The target is an SRPBCC family protein from a Deltaproteobacteria bacterium.

Target sequence: MTFEKEFVVGRPREEVVADLDDDRTFAAFFPDTRVTRKSERVRETSTPFRALGQSRAIRFVFETLPDGNVRFEKICDGNVWRSLEGEVKLEERPQGRTRVVLRMDGRTRTFVPEMTIRGPMRAQIEQMTRALRSRLETR

Starting nanobody, numbered sequentially along the chain: QVQLQESGGGLVQPGGSLRLSCAASGFAIRTANTRWYRQAPGEEREFVAFILSFSGYTNYADSVKGRFTISRDNGKNTLYLQMNSLKPEDTAVYFCVAWLGRRGSSWGQGTQVTVSS

Predicted structure:
């Protein structure tokens, strides 16, 4: 299943690239997210959550490409996702604006119906989009 | 046209080694996040390893960590999986997968690995 959200910010692409390439931007995606820098271009995020009375962590690995775009993959150590991967793409727009596109593509495990996850996943990507928009519009 | 072709599977004894190859065509492998998955008969496809497109950062499933190594050769446009200290539970069809952003995922056809005494 594929999810996509986009928005436009009134800032030049170069400025948006700089703000996207910031630990605080990745930490803003969800409450209580910890960011660990793994290398010059690689960040791992860890976000605590509770499911079925257990404490777990959602973990992603993000890679900032030379052109400033970001690709990411979930570390699929739980019972829901077989794979979850995505990107943040930054596109120049006229008059010094930047289009920001967040895309995610996921496959659930065989006995987890995609229809049961589609709504919660849409809500999560909407939250990520709001956080990303808030971070990139005011910086 | 995006294609992925696995090779290098076969029959090997426990403790042995194999190297799987995945030849990519229709895209440059350095531009994609790539993964290995495996599927034993009657089971779900299981994540084995990934390598990120630019940095080459790698991650492994706990069950193979320390025994398997994912790598690539950009000049040959090929992804590899070096499998050492093989165990009977590693018996599966192994698939390579490339995620190409908007173009989505491309899967190879799979190569059989059988580990038996």
């Amino acid at each position: 299943m594929t999810f996509e959200k986009e928005f436009v910010v009134g800032r030049p692409r170069e400025e948006v690239v700089a703000d996207l390439d910031d630990d605080r931007t990745f930490a803003a995606f969800f409450p209580d997210t910890r960011v660990t820098r793994k290398s010059e271009r690689v960040r791992e995020t860890s976000t605590p959550f509770r499911a079925l009375g257990q404490s777990r962590a959602i973990r992603f690995v993000f890679e900032t490409l030379p052109d400033g775009n970001v690709r990411f993959e979930k570390i699929c150590d739980g019972n829901v996702w077989r794979s979850l991967e995505g990107e943040v793409k930054l596109e120049e727009r006229p008059q010094g604006r930047t289009r920001v596109v967040l895309r995610m593509d996921g496959r659930t495990r065989t006995f987890v119906p995609e229809m049961t996850i589609r709504g919660p996943m849409r809500a999560q990507i909407e939250q990520m989009t709001r956080a990303l928009r808030s971070r990139l519009e005011t910086r | 046209q995006v294609q992925l072709q696995e090779s290098g599977g076969g029959l090997v004894q426990p403790g042995g080694s194999l190297r799987l190859s995945c030849a990519a065509s229709g895209f440059a492998i350095r531009t994609a996040n790539t993964r290995w998955y495996r599927q034993a008969p009657g089971e779900e496809r299981e994540f084995v390893a990934f390598i990120l497109s630019f940095s080459g950062y790698t991650n492994y499933a706990d069950s193979v960590k320390g025994r398997f190594t994912i790598s690539r050769d950009n000049g040959k446009n090929t992804l590899y999986l070096q499998m050492n200290s093989l165990k009977p539970e590693d018996t599966a069809v192994y698939f390579c997968v490339a995620w190409l952003g908007r173009r989505g995922s491309s899967w190879g056809q799979g190569t059989q690995v059988t580990v038996s005494s």

All structures and binding effects described here are computed predictions, not measurements.

## Mutant 1: N59E

Q: What happens when Asn59, in the binder's CDR2, becomes glutamate?

A: N59E ranks better and becomes the parent. Asn59 only grazes the target's Ile75, whereas Glu59 packs against it, and the binder's Phe50 now reaches Ile75 too. The binder's Glu44 gains contact with target Phe111 but loses its salt bridge to Arg109. Closer packing around Ile75 may outweigh the cost of placing Glu59 near a like charge, the target's own Glu44.

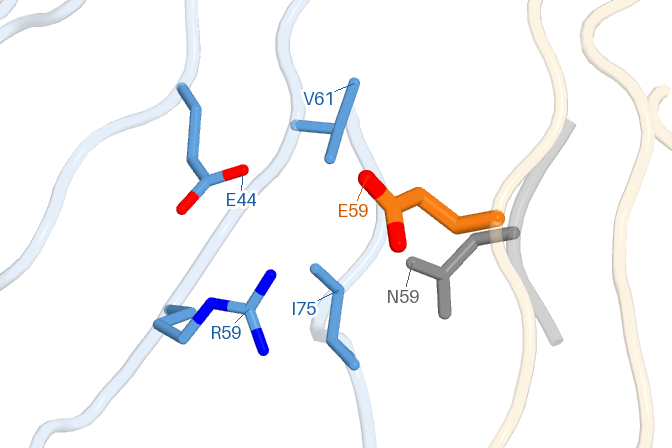
N59E near target Glu44, Arg59, Val61 and Ile75, with the old side chain gray, the new one orange and target residues blue. Dashes in these pictures mark polar contacts in a single prediction; only those that persist from model to model count as bonds in the text.

## Mutant 2: E59L

Q: How does leucine compare with glutamate at binder position 59?

A: E59L is predicted to weaken binding, so Glu59 stays. Leucine still packs on target Ile75 and removes the like-charge pairing, but the binder's Phe50 loses its contact with Ile75. A hydrophobic side chain at 59 is apparently no substitute for glutamate.

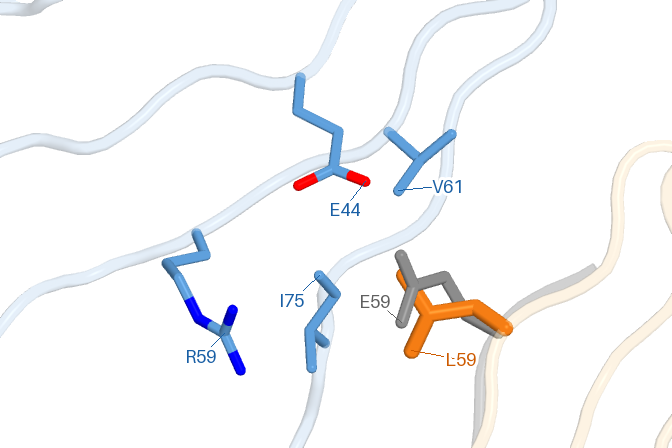
E59L beside target Glu44, Arg59, Val61 and Ile75.

## Mutant 3: G101L

Q: What does a side chain do in place of CDR3's Gly101?

A: The predicted effect of G101L is negative, and the parent is kept. Glycine lies lightly against target Arg103 and Asp105, while leucine packs on Arg71 and Glu87. The binder's neighbouring Arg102 shifts its salt bridge from target Glu4 to Glu87. The new contacts do not explain the decline, though the loop may need glycine's flexibility.

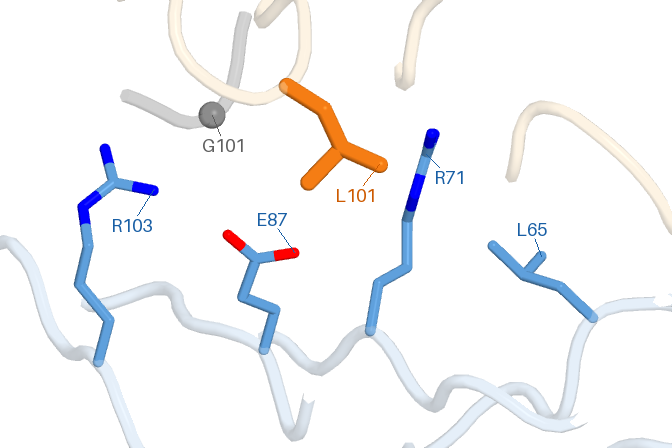
G101L with target Leu65, Arg71, Glu87 and Arg103.

## Mutant 4: L52F

Q: What if CDR2's Leu52 becomes aromatic?

A: L52F ranks worse and is dropped. Leucine packs on target Glu63, and phenylalanine extends this to Val42, Val61 and Phe62. Its binder neighbours give up contacts, however: Asn33 stops packing on Glu73, Phe50 leaves Ile75, and Ser53 loses its hydrogen bond to Arg71. The rigid ring probably fits only by disturbing them.

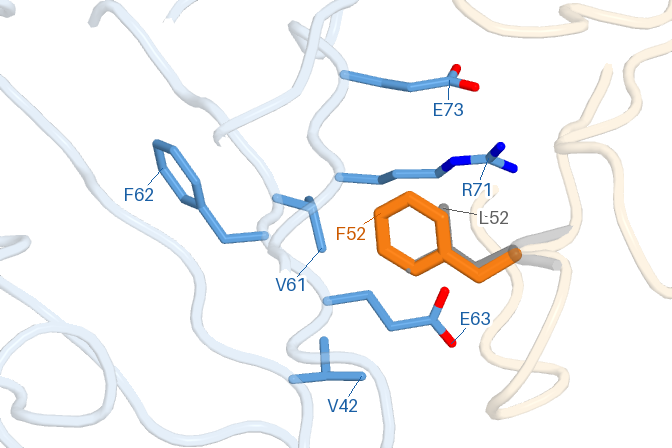
L52F among target Val42, Val61, Phe62, Glu63, Arg71 and Glu73.

## Mutant 5: L52M

Q: And methionine at the same binder position?

A: L52M is predicted to be neutral, so Leu52 remains. Methionine keeps the packing on target Glu63 and adds Val61, while the binder's Ser53 gains a hydrogen bond to Glu63. A flexible nonpolar chain of similar size seems to do leucine's job without improving on it.

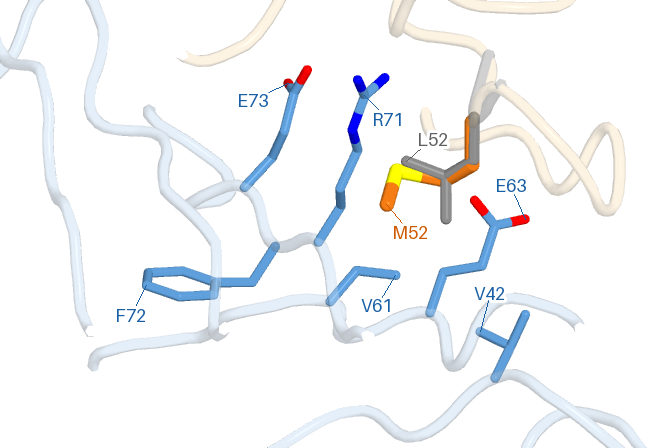
L52M with target Val42, Val61, Glu63 and Glu73.

## Mutant 6: F50H

Q: How does histidine fare in place of CDR2's Phe50?

A: Predicted affinity decreases sharply with F50H, and the swap is discarded. Phe50 lies across target Val61, Glu73 and Ile75. The mutant cannot be placed reliably on the target, so its contacts are unknown. A smaller, polar ring presumably covers the hydrophobic valine and isoleucine poorly.

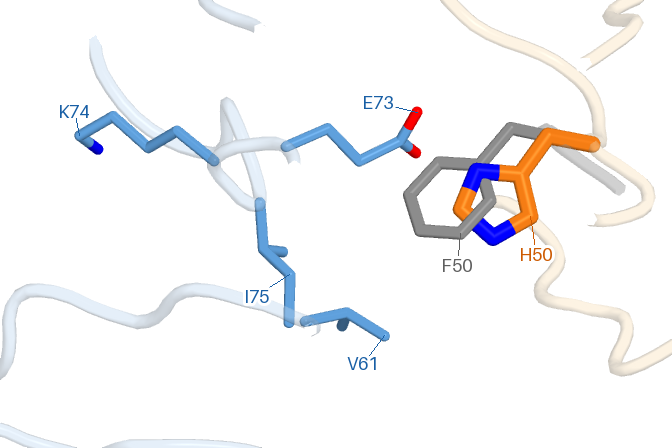
F50H near target Val61, Glu73, Lys74 and Ile75.

## Mutant 7: L52D

Q: What does a negative charge do at binder position 52?

A: L52D is predicted to be strongly deleterious, and the parent stands. The model finds no trustworthy arrangement for this complex. Since Leu52 rests on target Glu63, with Glu73 nearby, aspartate would likely trade nonpolar packing for repulsion between acids.

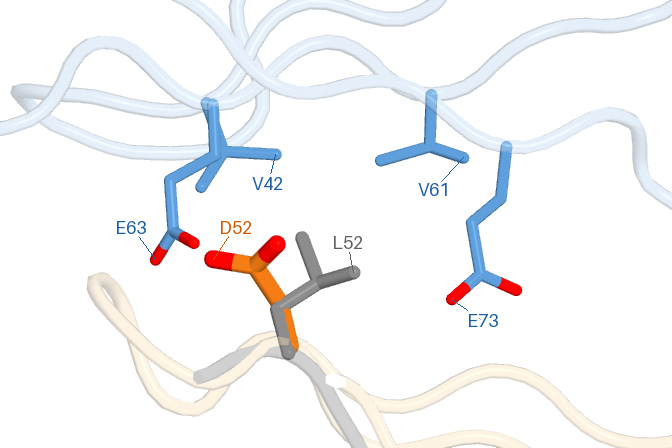
L52D laid onto the parent's pose, with target Val42, Val61, Glu63 and Glu73.

## Mutant 8: R103G

Q: What follows from removing the side chain of the binder's Arg103, in CDR3?

A: R103G is predicted to strengthen binding and gives the new parent. The arginine has no consistent partner, and glycine merely brushes target Glu85 and Asp105. Elsewhere, the binder's Leu100 backbone gains a hydrogen bond to Arg71, Ser53 bonds to Glu63, and Leu52 packs on Val42. Trp99's hydrogen bond to Glu85 and Arg102's salt bridge to Glu4 are lost. Shedding an unpaired, bulky residue may let the loop settle more favorably.

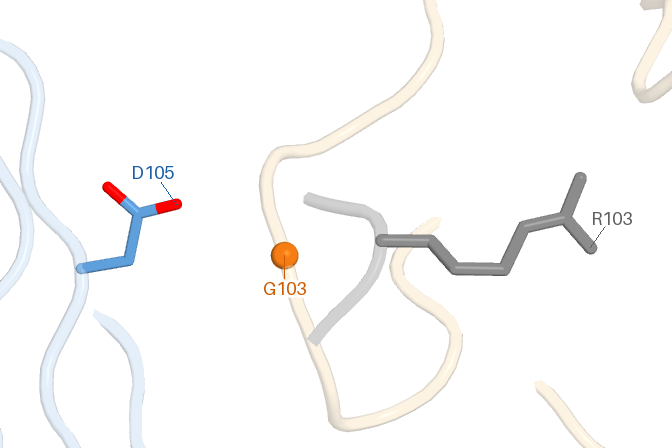
The binder's R103G swap beside target Asp105.

## Mutant 9: S55D

Q: How does aspartate compare with Ser55 in CDR2?

A: S55D ranks worse, so serine is retained. Ser55 hydrogen-bonds to target Glu63 through both backbone and side chain. Aspartate keeps the backbone bond, packs on Val42 and Glu63, and bonds to Ser39, but cannot replace the hydroxyl as a donor to Glu63. That loss and the added negative charge are plausible causes. The binder's Tyr37 and Trp107 also stop packing on Arg82.

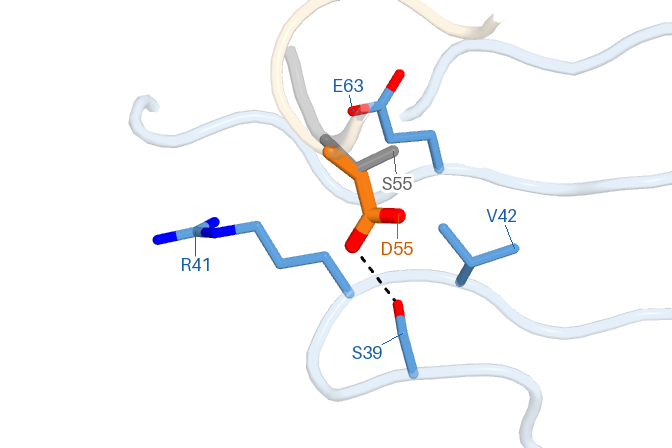
S55D with target Ser39, Arg41, Val42 and Glu63.

## Mutant 10: W99L

Q: What happens when CDR3's Trp99 becomes leucine?

A: The predicted effect of W99L is strongly negative, and Trp99 stays. Tryptophan spreads over target Arg71, Glu85 and Gly86, whereas leucine hardly reaches Glu73 and Glu85. The binder also loses Arg35's salt bridge to Glu85 and Thr31's backbone hydrogen bond to Arg71. Glycine leaves a flat spot on the target strand, which a broad ring probably fills best.

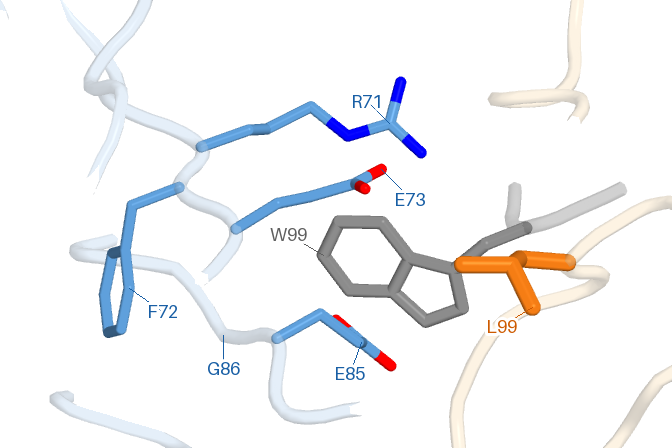
W99L over target Arg71, Glu73, Glu85 and Gly86.

## Mutant 11: N33Y

Q: What does tyrosine do in place of Asn33 in CDR1?

A: N33Y ranks far worse and is not kept. Asparagine packs on target Glu73 and hydrogen-bonds to it. Tyrosine gives up that bond, instead bonding to Glu63 and the Arg71 backbone and packing along Arg71, Phe72 and Glu73. Meanwhile the binder's Trp99 loses Arg71, and its Arg102 approaches the positive target residues Lys89 and Arg103. The larger side chain may crowd CDR3 out of position.

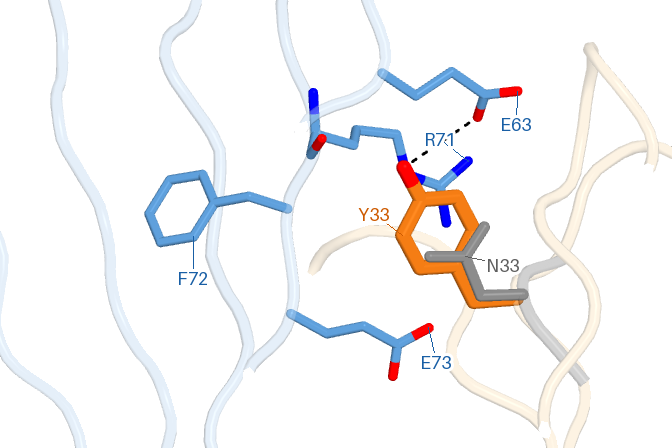
N33Y against target Glu63, Arg71, Phe72 and Glu73.

## Mutant 12: E59L

Q: How does leucine at binder position 59 behave now that the parent carries Gly103?

A: Predicted affinity again decreases with E59L, leaving Glu59 in place. Leucine packs on target Ile75, but the binder's Phe50 once more lets go of it. The binder's Glu44 also loses a hydrogen bond to the Phe111 backbone. The repeat suggests that glutamate helps its neighbours seat on the target.

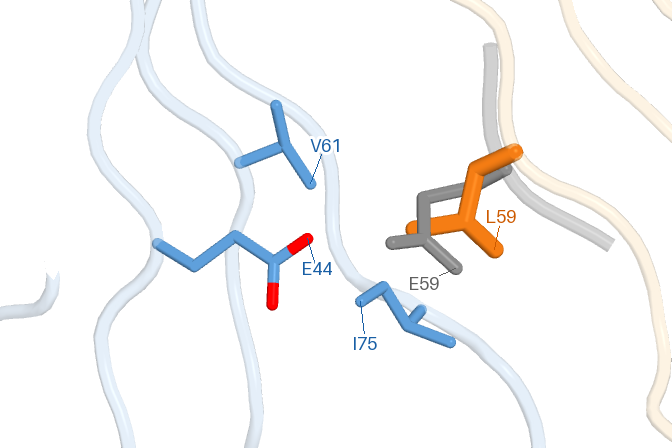
E59L near target Glu44, Val61 and Ile75.

## Mutant 13: W99T

Q: What about a small polar residue at binder position 99?

A: W99T is predicted to weaken binding greatly, and the parent is unchanged. Threonine only skims target Glu85, abandoning tryptophan's packing on Arg71 and Gly86. The binder's Arg35 and Ser105 lose their bonds to Glu85, and Leu100 loses its backbone bond to Arg71. As with leucine, removing the ring seems to loosen the surrounding polar network.

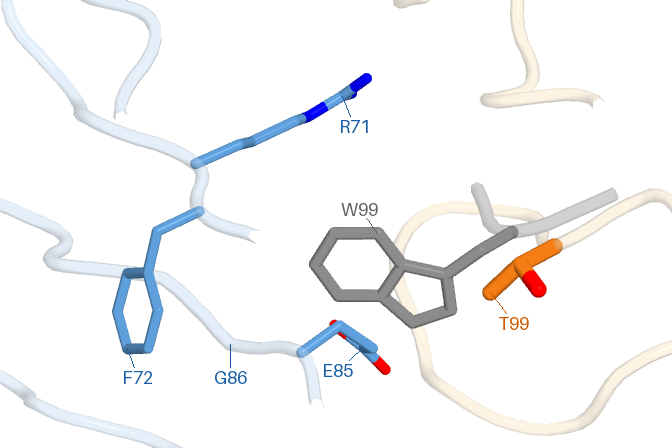
W99T with target Arg71, Phe72, Glu85 and Gly86.

## Mutant 14: R35Y

Q: What if CDR1's Arg35 becomes tyrosine?

A: R35Y is predicted to be highly deleterious, so arginine stays. Arg35 forms salt bridges with target Glu73 and Glu85. Tyrosine packs on Glu73 and hydrogen-bonds to it, but does not engage Glu85, and the binder's Asn33 loses its own bond to Glu73. A neutral hydroxyl appears unable to replace a positive charge between these acids.

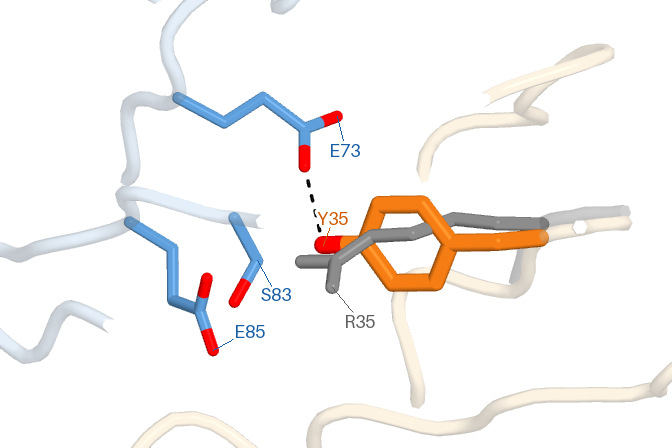
R35Y near target Glu73, Ser83 and Glu85.

## Mutant 15: R102G

Q: How does glycine compare with Arg102 in CDR3?

A: Predicted affinity increases with R102G, which becomes the parent. The arginine makes only glancing contact with the target's Arg103, itself positive. Glycine's backbone instead hydrogen-bonds to target Glu87. Farther away, the binder's Phe47 packs on Cys76, and the backbones of Ser53 and Asp62 bond to Glu63 and Asp77, though Trp107 leaves Arg82. Removing the bulk and charge probably lets the loop's backbone approach the target.

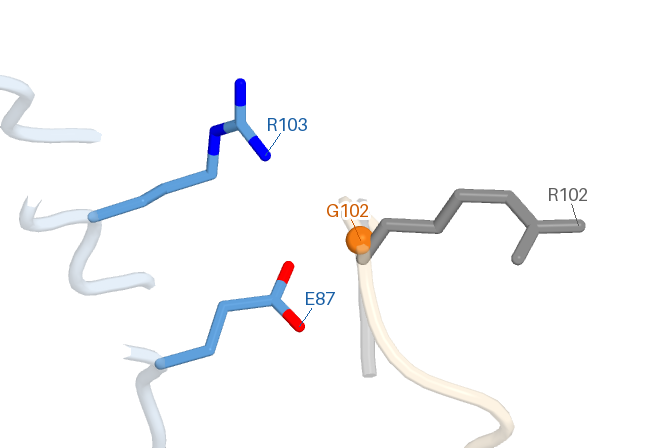
R102G beside target Glu87 and Arg103.

## Mutant 16: G103Q

Q: What does glutamine do at binder position 103?

A: G103Q ranks about the same, and Gly103 is retained. Glycine's faint contact with target Asp105 gives way to a hydrogen bond with Thr2, for no net predicted gain. This position tolerates a side chain, so the earlier benefit may have come from removing arginine in particular.

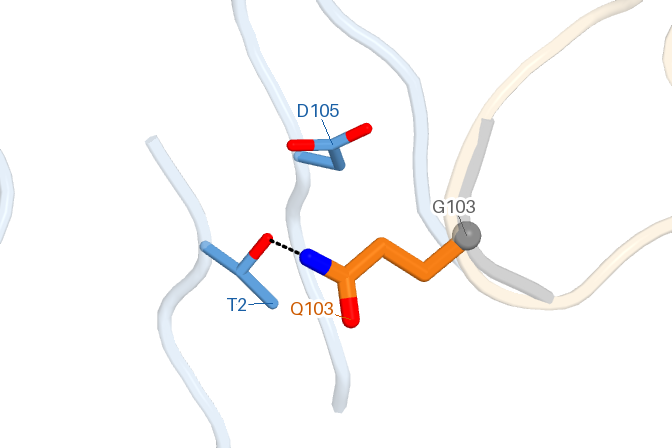
G103Q with target Thr2 and Asp105.

## Mutant 17: G102H

Q: And histidine at binder position 102?

A: The predicted effect of G102H is negative, so Gly102 stays. Histidine finds no lasting partner, and the backbone hydrogen bond to target Glu87 disappears, as do those from the binder's Ser53 to Glu63 and Asp62 to Asp77. Neither arginine nor histidine supports the Glu87 bond here, which points to size or backbone freedom more than charge alone.

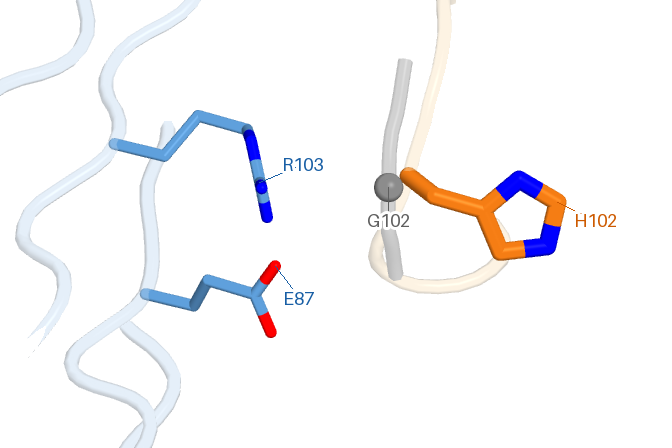
G102H near target Glu87 and Arg103.

## The resulting design

The best design is mutant 15, carrying N59E, R103G and R102G. It ranks far better than the starting nanobody, and its interface is predicted with confidence.

Final sequence: QVQLQESGGGLVQPGGSLRLSCAASGFAIRTANTRWYRQAPGEEREFVAFILSFSGYTEYADSVKGRFTISRDNGKNTLYLQMNSLKPEDTAVYFCVAWLGGGGSSWGQGTQVTVSS

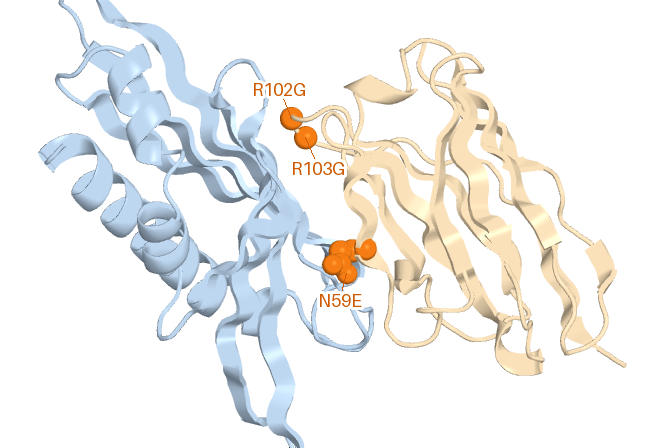
The whole final complex, with the target pale blue, the binder pale orange and side chains that differ from the start as orange spheres.

## What this target wants

The predictions favor a binder that meets the acidic face of the target's strands with positive charge and hydrogen-bond donors. The binder's Arg35 pairs with Glu73 and Glu85, compact Asn33 bonds to Glu73, and Ser53 and Ser55 bond to Glu63. Tyrosine at 33 or 35 and acids at 52 or 55 are best avoided.

Packing needs the right size. The predictions favor broad Trp99 over target Arg71, Glu85 and Gly86, hydrophobic Phe50 over Val61 and Ile75, and leucine or methionine at 52 against Glu63. Smaller residues at 99, histidine at 50 and phenylalanine at 52 all lower predicted affinity. At binder position 59, glutamate is preferred to asparagine or leucine: in the final model it packs on Ile75 and forms a salt bridge with target Arg59.

In CDR3, the predictions favor glycine at 101 and 102, and glycine or glutamine at 103, with the backbone bonding to target Arg71 and Glu87. Bulky side chains at 101 and 102, and arginine at 102 or 103, are disfavored. Several mutants add contacts yet rank worse, so judge each swap by what its neighbours keep as well as by what it gains.